# Reading a nanobody interface, one mutation at a time

The target, a TNase-like domain-containing protein from Clostridium chromiireducens: MYEDNNARSAVITNIVDGDTFEADVKLGYGVTVNLRFRIFGINTPEVFGPEKENGIISKEFVVEKFLNRTVTIVNKGLDSFRRNLADVYFDSNGVQASLGELLCTQGLAEHKSYK

The starting nanobody: QVQLQESGGGLVQAGGSLRLSCAASGRTDGIAIMGWFRQAPGKEREFVAAILWLEGRTYDADSVKGRFAISRDNAKNTVYLQMNSLKPEDTAVYYCAAIQQGYLLTIAESYNYWGQGTQVTVSS

Computed backbone of the complex, before any changes:
């Protein structure tokens, strides 16, 4: 029995803010779709209001490092606002690394608390 | 668990330069961001500059952009603030600060550790 791991190769095509992006996702059989994703389990600062300056900082980091880059997206389903949630992985010198964890380690995002 | 020590403050004439240093000691391997804030008498503590400790990218407040530059020396666990073209309005106590847990690098309340401060006085 085949079980889909929900992992797909994708190219990031647009950065909306530090935790939200659009990507061309390769679904297999020559099919590619553009989808919008929210990075699962983290928050970045808002790109408006009192957090705007920090939101732009997080966004610009992701733009510089990840725009047009090939990543692996693991679909985590939809949140309560029907946004696609994803874990995002990339190659870091031959080792798989998490974009969400990178942002937190850099001080550009915080982990979401689920209580 | 992280101790920060500033140095390099002093009196300087307008148009002059100073270089501030901040040495970090203790449990420094968890630091995400190092930054500089300043506080003039009767004013709120103001963001000046920050550096992503691991990646090295820097951010400057608009009031100092083009005049101040933050940098780091990883081997010495030290950050620097190079201050050029100094103006009397740059007169303040300058504080080194670090984030270990947090992510709003321009907001003083996000910083977990603070130095004691070093006075910079710019005379006209």
């Amino acid at each position: 029995m085949y079980e889909d791991n929900n992992a797909r190769s994708a190219v990031i095509t647009n950065i909306v803010d530090g935790d939200t992006f659009e990507a061309d996702v390769k679904l297999g059989y020559g099919v590619t779709v553009n989808l919008r994703f929210r990075i699962f389990g983290i928050n970045t600062p808002e790109v408006f209001g009192p957090e705007k300056e920090n939101g732009i900082i997080s966004k610009e980091f992701v733009v510089e490092k990840f725009l047009n880059r090939t990543v692996t997206i693991v679909n985590k389903g939809l949140d309560s606002f029907r946004r696609n949630l994803a874990d995002v992985y990339f190659d870091s010198n031959g080792v798989q690394a998490s974009l969400g964890e990178l942002l937190c380690t850099q001080g550009l995002a915080e982990h979401k608390s689920y209580k | 668990q992280v101790q920060l020590q500033e140095s390099g403050g002093g009196l300087v004439q307008a148009g002059g330069s100073l270089r501030l240093s901040c040495a970090a000691s203790g449990r420094t391997d968890g630091i995400a961001i190092m930054g500089w804030f300043r506080q003039a008498p009767g004013k709120e503590r103001e963001f000046v500059a920050a550096i992503l400790w691991l990646e090295g990218r820097t951010y400057d407040a608009d009031s100092v952009k083009g005049r101040f530059a933050i940098s780091r020396d990883n081997a010495k666990n030290t950050v620097y603030l190079q201050m050029n073209s100094l103006k009397p309005e740059d007169t303040a106590v300058y504080y080194c600060a670090a984030i270990q847990q947090g992510y709003l690098l321009t907001i003083a309340e996000s910083y977990n550790y603070w130095g004691q401060g070093t006075q910079v006085t710019v005379s006209s």

Both chains were numbered sequentially from the first residue shown. The structures and the binding outcomes alike were computed; nobody had measured any of them.

The site combined a helical face with neighbouring loops. From the helices, the target offered Glu51, Glu53, Asn54, Ile57, Phe61, Glu64 and Lys65, with Thr105 and Gln106 further along the chain. From the loops came Asn43, Thr44 and Pro45, then Gly107, Leu108, Ala109 and Glu110. It was a mixed surface: greasy patches, several acids and one prominent lysine.

In the starting model, all three binder loops took part. In CDR1, Ile33 lay against target Gly107. In CDR2, Leu52 covered Phe61 and Leu108, Glu55 paired with Lys65, Arg57 paired with Glu64, and Tyr59 rested on Ile57. In CDR3, Tyr103 spread over Thr44, Pro45, Leu108, Ala109 and Glu110, also hydrogen bonding to Glu110. Leu104 sat against Pro45 and Asn54, Leu105 covered Ile57, and Thr106 met Glu53 and Asn54. The backbones of Leu105 and Thr106 both hydrogen bonded to Asn54.

Each mutant was built on the current lead, which changed only when a mutant was predicted to do better.

## Mutant 1: Glu55→Asp

For the Glu55→Asp mutant, predicted affinity for the target rose relative to the starting design, by a plain margin. It became the current lead.

Residue 55 is in CDR2. The original Glu55 packed against target Phe61 and Lys65 and formed a salt bridge with that lysine. Asp55 kept the salt bridge and the contact with Phe61, but no longer packed along Lys65. Both side chains are acidic, so either suits a lysine; the shorter one may simply have fitted a little better here.

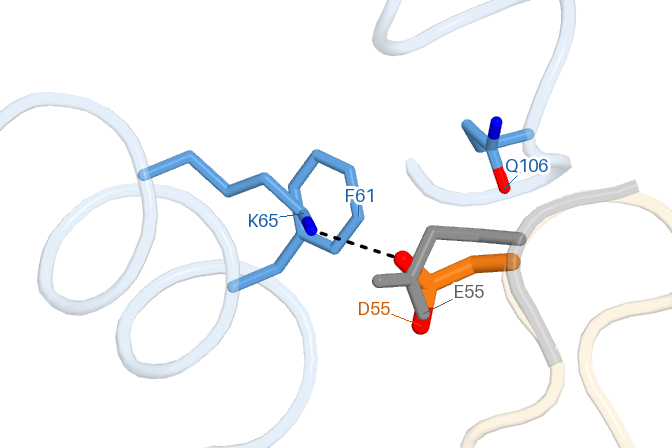
Glu55→Asp in close-up, with the old side chain gray, the new one orange, and target residues Phe61, Lys65 and Gln106 blue. Here and below, any dashes link polar atoms that lie close in one sampled model; the text counts only contacts that most of the models share.

## Mutant 2: Asp29→Phe

It was Asp29→Phe whose consequences came next, and predicted binding held about level. The current lead kept Asp29.

This CDR1 residue had no lasting contact with the target, and neither did the phenylalanine that replaced it. The mutation exchanged a charged side chain for a large aromatic one, yet the modelled interface was not altered. A plausible reading is that position 29 lay too far from the target for its chemistry to matter much.

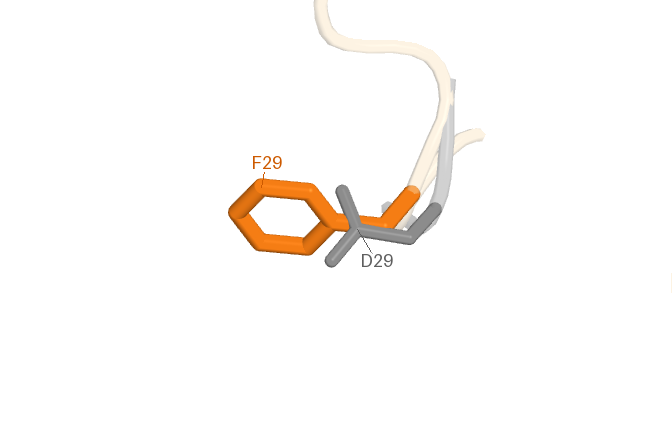
Asp29→Phe in close-up, with no target residue close enough to be drawn.

## Mutant 3: Leu104→Gly

The Leu104→Gly mutant's engagement with the target likely remained steady, with predicted binding about equal to that of the current lead. Leu104 therefore stayed.

In CDR3, Leu104 had packed against target Pro45 and Asn54. Glycine has no side chain to do that, and kept only slight contact with Asn54 and Gly107. Nearby, binder Thr106 lost its packing on Asn54, while Tyr103 gained a hydrogen bond to Glu51. That new polar contact may have offset the lost greasy one.

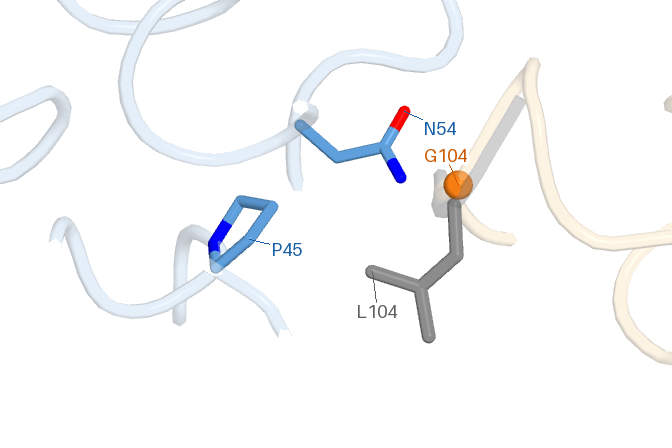
Leu104→Gly in close-up, with target residues Pro45 and Asn54.

## Mutant 4: Leu52→Trp / Leu105→Val / Thr106→Gln

Binding was evaluated for Leu52→Trp / Leu105→Val / Thr106→Gln, which together were predicted to hurt it badly. None was carried forward.

Three contact residues had changed at once. Leu52, in CDR2, covered target Phe61 and Leu108. In CDR3, Leu105 packed on Ile57, and Thr106 met Glu53 and Asn54. The mutant's placement on the target was not modelled reliably, so its new contacts could not be read. Tryptophan is much bulkier than leucine and may have crowded the site, but the result belongs to the trio, and no single mutation can be blamed.

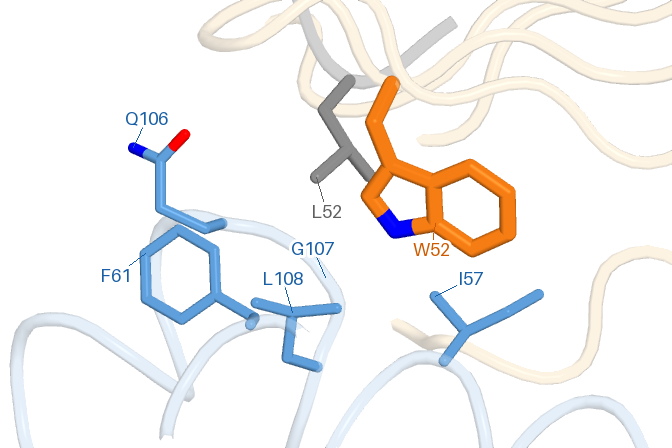
Leu52→Trp in close-up, with target residues Ile57, Phe61, Gln106, Gly107 and Leu108.

## Mutant 5: Tyr103→Lys

For the Tyr103→Lys mutant, predicted affinity fell far below that of the current lead. Tyr103 stayed.

This CDR3 tyrosine had the broadest reach in the interface, touching target Thr44, Pro45, Leu108, Ala109 and Glu110. Lysine might look tempting beside Glu110, since opposite charges attract. But it has no aromatic ring to cover the greasy residues around that acid, which probably cost more than the charge could return. The model gave no dependable position for Lys103 itself.

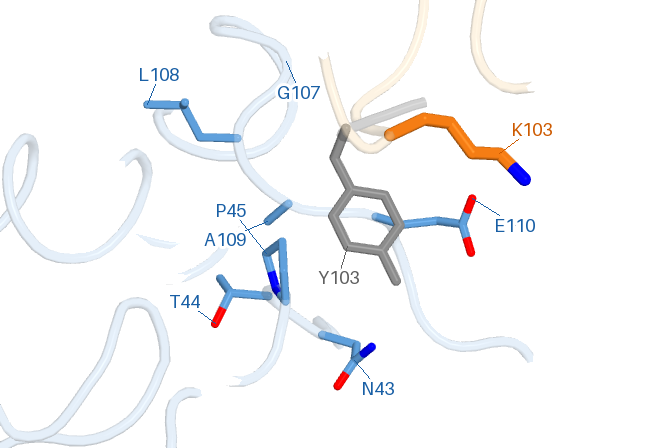
Tyr103→Lys laid onto the earlier design's pose, with target residues Asn43, Thr44, Pro45, Gly107, Leu108, Ala109 and Glu110.

## Mutant 6: Arg57→Tyr

It was Arg57→Tyr whose consequences were examined next: predicted binding worsened, and by a large margin. The arginine was retained.

Arg57, in CDR2, formed a salt bridge with target Glu64. Tyrosine can pack and hydrogen bond, but it carries no positive charge to pair with an acid. Loss of that pairing is the likeliest explanation, although the mutant had no trustworthy pose in which to check it.

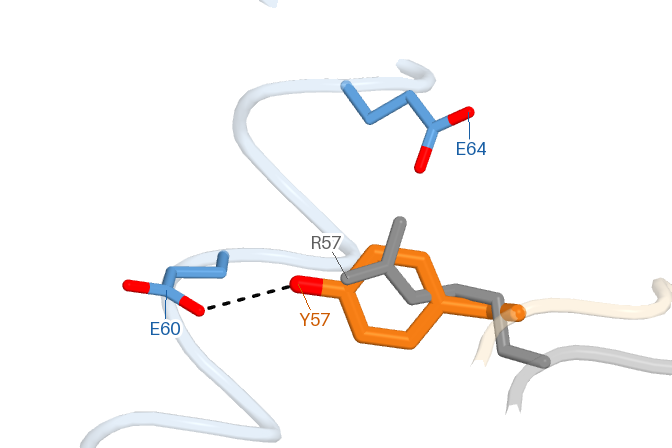
Arg57→Tyr in close-up, with target residues Glu60 and Glu64.

## Mutant 7: Leu54→His

The Leu54→His mutant's engagement with the target likely faded, and the predicted loss was large. The current lead kept Leu54.

On paper this CDR2 leucine looked minor, making only light contact with target Thr105 and Gln106. Histidine is more polar and has a ring, and either property could have disturbed a snug spot. The contacts alone would not have foretold so large a drop, and the mutant's own pose was too uncertain to help.

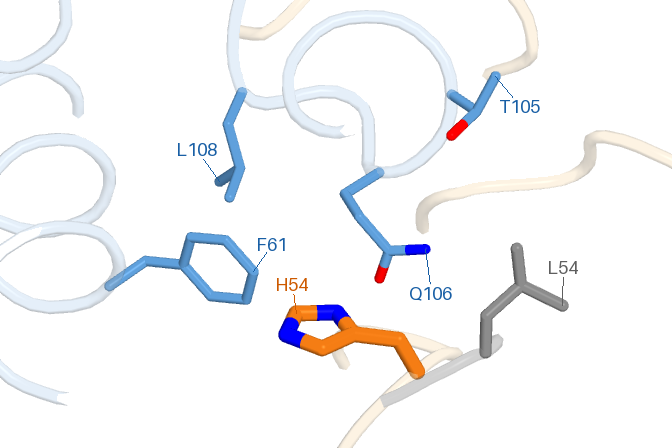
Leu54→His in close-up, with target residues Phe61, Thr105, Gln106 and Leu108.

## Mutant 8: Gly102→Leu / Leu104→Gln / Ile107→Asn

Binding was evaluated for Gly102→Leu / Leu104→Gln / Ile107→Asn, a combination predicted to hurt it severely. The lead was unchanged.

All three sit in CDR3. Gly102 came close to target Gly107 and Ala109, Leu104 packed on Pro45 and Asn54, and Ile107 lightly touched Asn54. The mutations added bulk at the first position and polarity at the other two. With no reliable pose and three simultaneous changes, this mutant could not show which one did the damage.

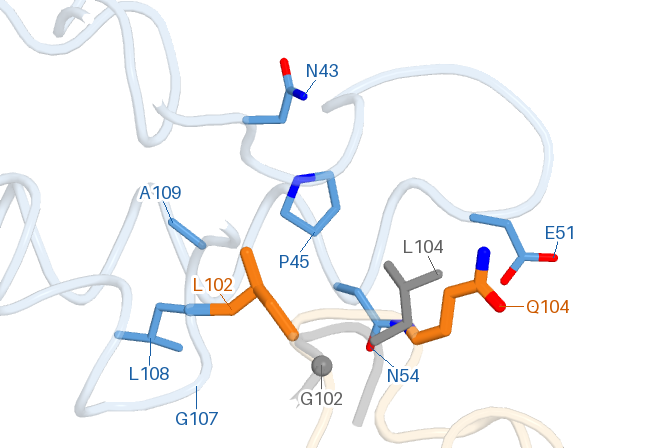
Gly102→Leu and Leu104→Gln in close-up, with target residues Asn43, Pro45, Glu51, Asn54, Gly107, Leu108 and Ala109.

## Mutant 9: Gln101→Arg / Leu104→Gly / Ile107→Thr

For the Gln101→Arg / Leu104→Gly / Ile107→Thr mutant, predicted affinity rose plainly above the current lead's. All three mutations were carried forward.

Thr107 formed a hydrogen bond to target Asn54, where Ile107 had only grazed it. Arg101, like Gln101, had no stable contact. Gly104 gave up the leucine's packing, and again Tyr103 gained a hydrogen bond to Glu51 while Thr106 lost its packing on Asn54. Since Leu104→Gly alone had been about neutral, the gain probably needed Arg101, Thr107 or both. Threonine's polarity suits an asparagine neighbour, but its share was not isolated.

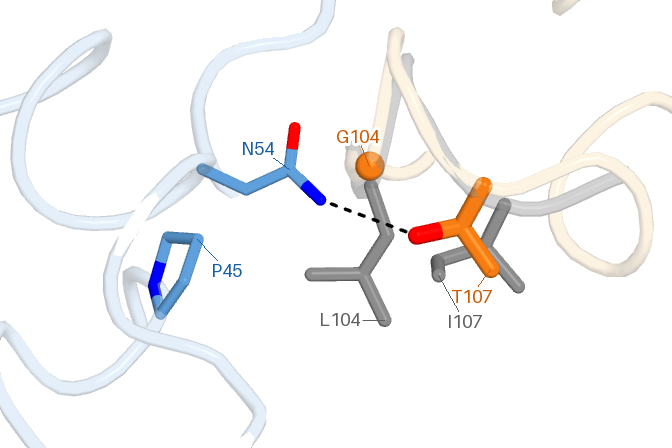
Leu104→Gly and Ile107→Thr in close-up, with target residues Pro45 and Asn54.

## Mutant 10: Gly102→Leu

It was Gly102→Leu, now on its own, whose consequences were tested: predicted binding worsened greatly. Gly102 stayed in the lead.

This CDR3 glycine lay close to target Gly107, Leu108, Ala109 and Glu110, touching each only lightly. Leucine adds a branched side chain where there had been none, and there was probably no room for it. No confident placement emerged for the mutant. The same mutation had been part of mutant 8, so it could have accounted for much of that loss, though the background there was different.

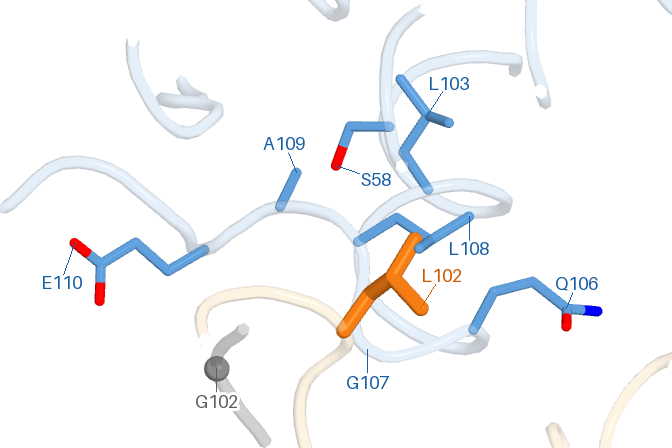
Gly102→Leu laid onto the earlier design's pose, with target residues including Gln106, Gly107, Leu108, Ala109 and Glu110.

## Mutant 11: Tyr59→Phe

The Tyr59→Phe mutant's engagement with the target likely faded, with a large predicted loss. Tyr59 was kept.

In CDR2, Tyr59 packed on target Ile57. Phenylalanine keeps the aromatic ring and loses only the hydroxyl, so that packing might have been expected to survive. The hydroxyl evidently mattered to the prediction, but the lead's contacts showed no target partner for it, and so they do not explain the result.

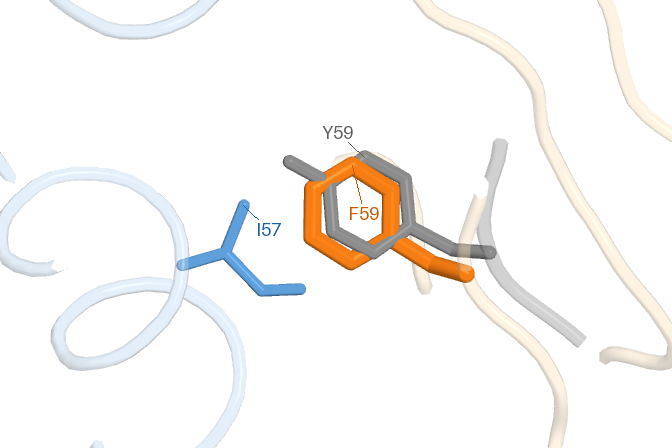
Tyr59→Phe in close-up, with target residue Ile57.

## Mutant 12: Arg101→Leu

Binding was evaluated for Arg101→Leu, which was predicted to hurt it by a plain but not drastic margin. Arg101 remained.

Neither side chain at this CDR3 position held a steady contact with the target, so the contacts leave the drop unexplained. One possibility is charge: the target site is rich in acids, and a positive side chain may help from a distance where leucine cannot.

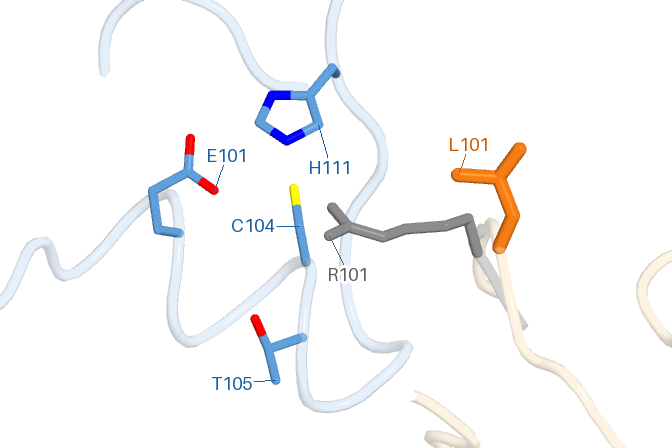
Arg101→Leu in close-up, with target residues Glu101, Cys104, Thr105 and His111.

## Mutant 13: Gly30→Ser / Leu54→Ile / Arg101→Gly

For the Gly30→Ser / Leu54→Ile / Arg101→Gly mutant, predicted affinity fell far below the current lead's. All three mutations were dropped.

Gly30, in CDR1, and Arg101, in CDR3, had no lasting target contact; Leu54, in CDR2, lightly touched Thr105 and Gln106. Isoleucine is as greasy as leucine but branches differently, while Arg101→Gly removed a positive charge. The pose was unreliable and the mutations came together, so the loss could not be divided among them.

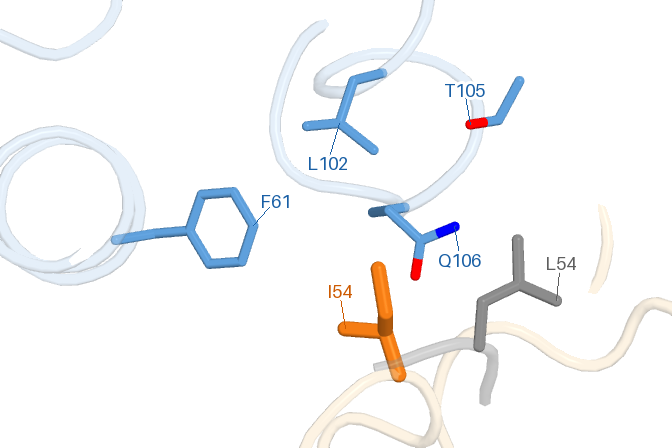
Leu54→Ile in close-up, with target residues Phe61, Leu102, Thr105 and Gln106.

## Mutant 14: Thr107→His

It was Thr107→His whose consequences followed, and predicted binding worsened by a plain margin. Thr107 stayed.

The CDR3 threonine had hydrogen bonded to target Asn54. Histidine only brushed Pro50, Glu51 and Asn54. Thr106 regained packing on Asn54, but Ala32 lost its contact with Gln106, and Tyr103 lost its hydrogen bond to Glu51. The larger ring probably could not stand in for a small polar side chain here.

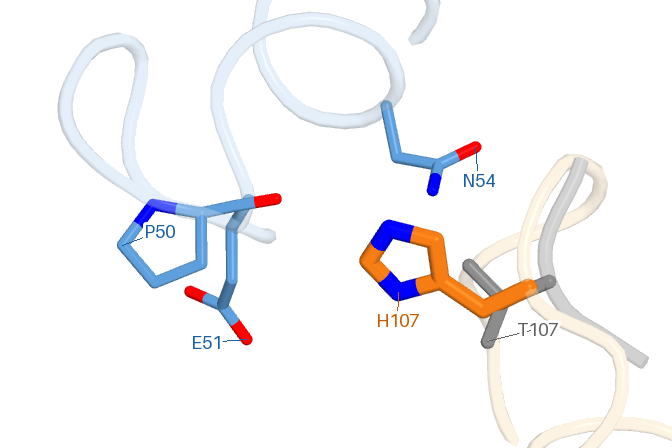
Thr107→His in close-up, with target residues Pro50, Glu51 and Asn54.

## Mutant 15: Asp55→Glu

The Asp55→Glu mutant's engagement with the target likely remained steady, about level with the lead. The lead kept Asp55.

This reversed the first mutation, now in a changed CDR3 background. Glu55 kept the salt bridge with target Lys65 and the packing on Phe61, and again lay along the lysine. Both acids supply the negative charge that Lys65 favors, which probably explains the tie. The earlier advantage of aspartate thus seemed to depend on context.

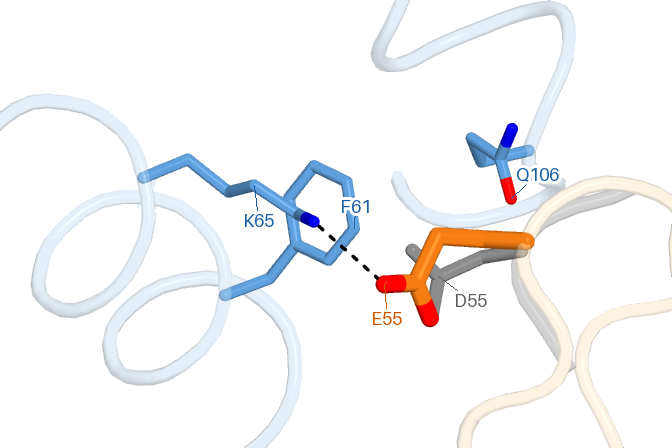
Asp55→Glu in close-up, with target residues Phe61, Lys65 and Gln106.

## Mutant 16: Ile33→Glu / Tyr103→Pro / Gly104→Asn

Binding was evaluated for Ile33→Glu / Tyr103→Pro / Gly104→Asn, which were jointly predicted to hurt it severely. The lead stood.

Ile33, in CDR1, had packed on target Gly107. Tyr103 had covered Pro45, Leu108, Ala109 and Glu110 and hydrogen bonded to Glu51, while Gly104 lightly touched Asn54 and Gly107. Proline cannot supply tyrosine's aromatic ring, a likely contributor. Still, the other two mutations were present, and no sound pose was available to separate them.

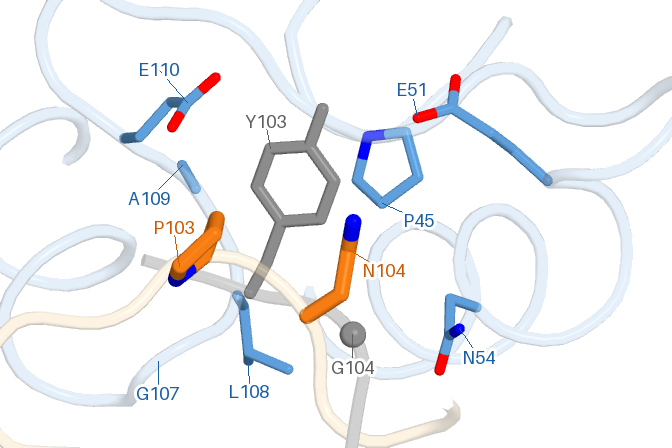
Tyr103→Pro and Gly104→Asn laid onto the earlier design's pose, with target residues Pro45, Glu51, Asn54, Gly107, Leu108, Ala109 and Glu110.

## Mutant 17: Leu54→Ala / Tyr103→Trp / Gly104→Pro

For the Leu54→Ala / Tyr103→Trp / Gly104→Pro mutant, predicted affinity again fell far below the current lead's. Nothing was carried forward.

Tryptophan is aromatic, like the tyrosine it replaced, but larger. Alanine shortened the Leu54 side chain near target Thr105 and Gln106, and proline put a rigid residue where Gly104 had been. Any of these could have upset the fit. The model's uncertain pose left the cause open, and this mutant does not show that tryptophan alone would fail.

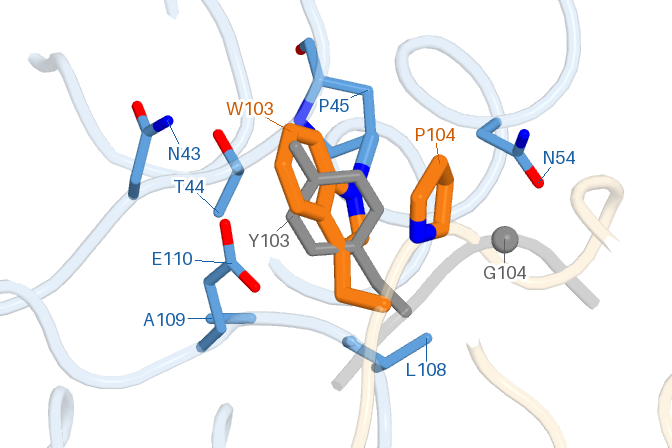
Tyr103→Trp and Gly104→Pro in close-up, with target residues Asn43, Thr44, Pro45, Asn54, Leu108, Ala109 and Glu110.

## Mutant 18: Ile99→Leu

It was Ile99→Leu whose consequences were reported last: predicted binding improved by a plain margin. Leu99 was carried forward.

Ile99, in CDR3, had made no lasting contact with the target. Leu99 lightly touched Gly107, and Thr106 gained a hydrogen bond to Glu53. The two side chains are equally greasy and differ only in shape, so a subtle change of fit is the likeliest reason.

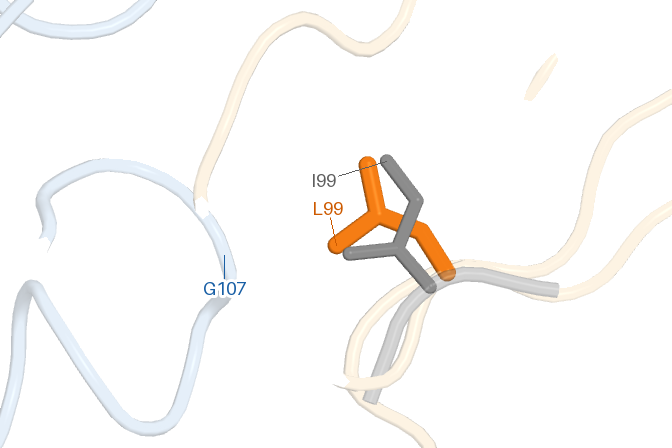
Ile99→Leu in close-up, with target residue Gly107.

## The final lead

The best design overall was this last mutant, carrying Glu55→Asp, Ile99→Leu, Gln101→Arg, Leu104→Gly and Ile107→Thr. It was predicted to bind far better than the starting design, through an interface modelled with moderate confidence.

The final nanobody: QVQLQESGGGLVQAGGSLRLSCAASGRTDGIAIMGWFRQAPGKEREFVAAILWLDGRTYDADSVKGRFAISRDNAKNTVYLQMNSLKPEDTAVYYCAALQRGYGLTTAESYNYWGQGTQVTVSS

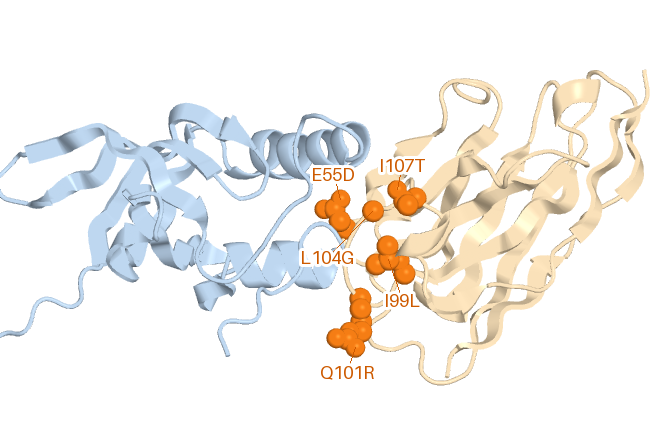
The whole final complex, with the target pale blue, the binder pale orange, and the side chains that differ from the start shown as orange spheres.

## What this target wants from a binder

The predictions favored a CDR2 that matches charge with charge. An acid at 55 suited target Lys65, with aspartate ahead in one background and level with glutamate in another. Arg57 suited Glu64, and an uncharged tyrosine there was predicted to do much worse. Tyr59 was best left whole, even though its contact with Ile57 does not say why. Leu54 also looked worth keeping: histidine alone was heavily penalized, while isoleucine and alanine failed only in company.

In CDR3, the predictions favored tyrosine at 103, spread over Pro45, Leu108 and Ala109. Lysine failed there alone; proline and tryptophan failed only within combinations. Gly102 should stay small. Position 104 tolerated glycine in place of leucine, and the bulkier or more polar choices there were never tested singly. At 107, threonine, within reach of Asn54, was favored over histidine. Arginine at 101 beat leucine without touching the target steadily, and leucine at 99 beat isoleucine.

Ile33, Leu52, Leu105 and Thr106 all contact the target, but they changed only in groups that failed, so keeping them is the cautious choice rather than a proven need. What the predictions advise against is bulk at Gly102, loss of the positive charge at 57, and replacing several contact residues at once.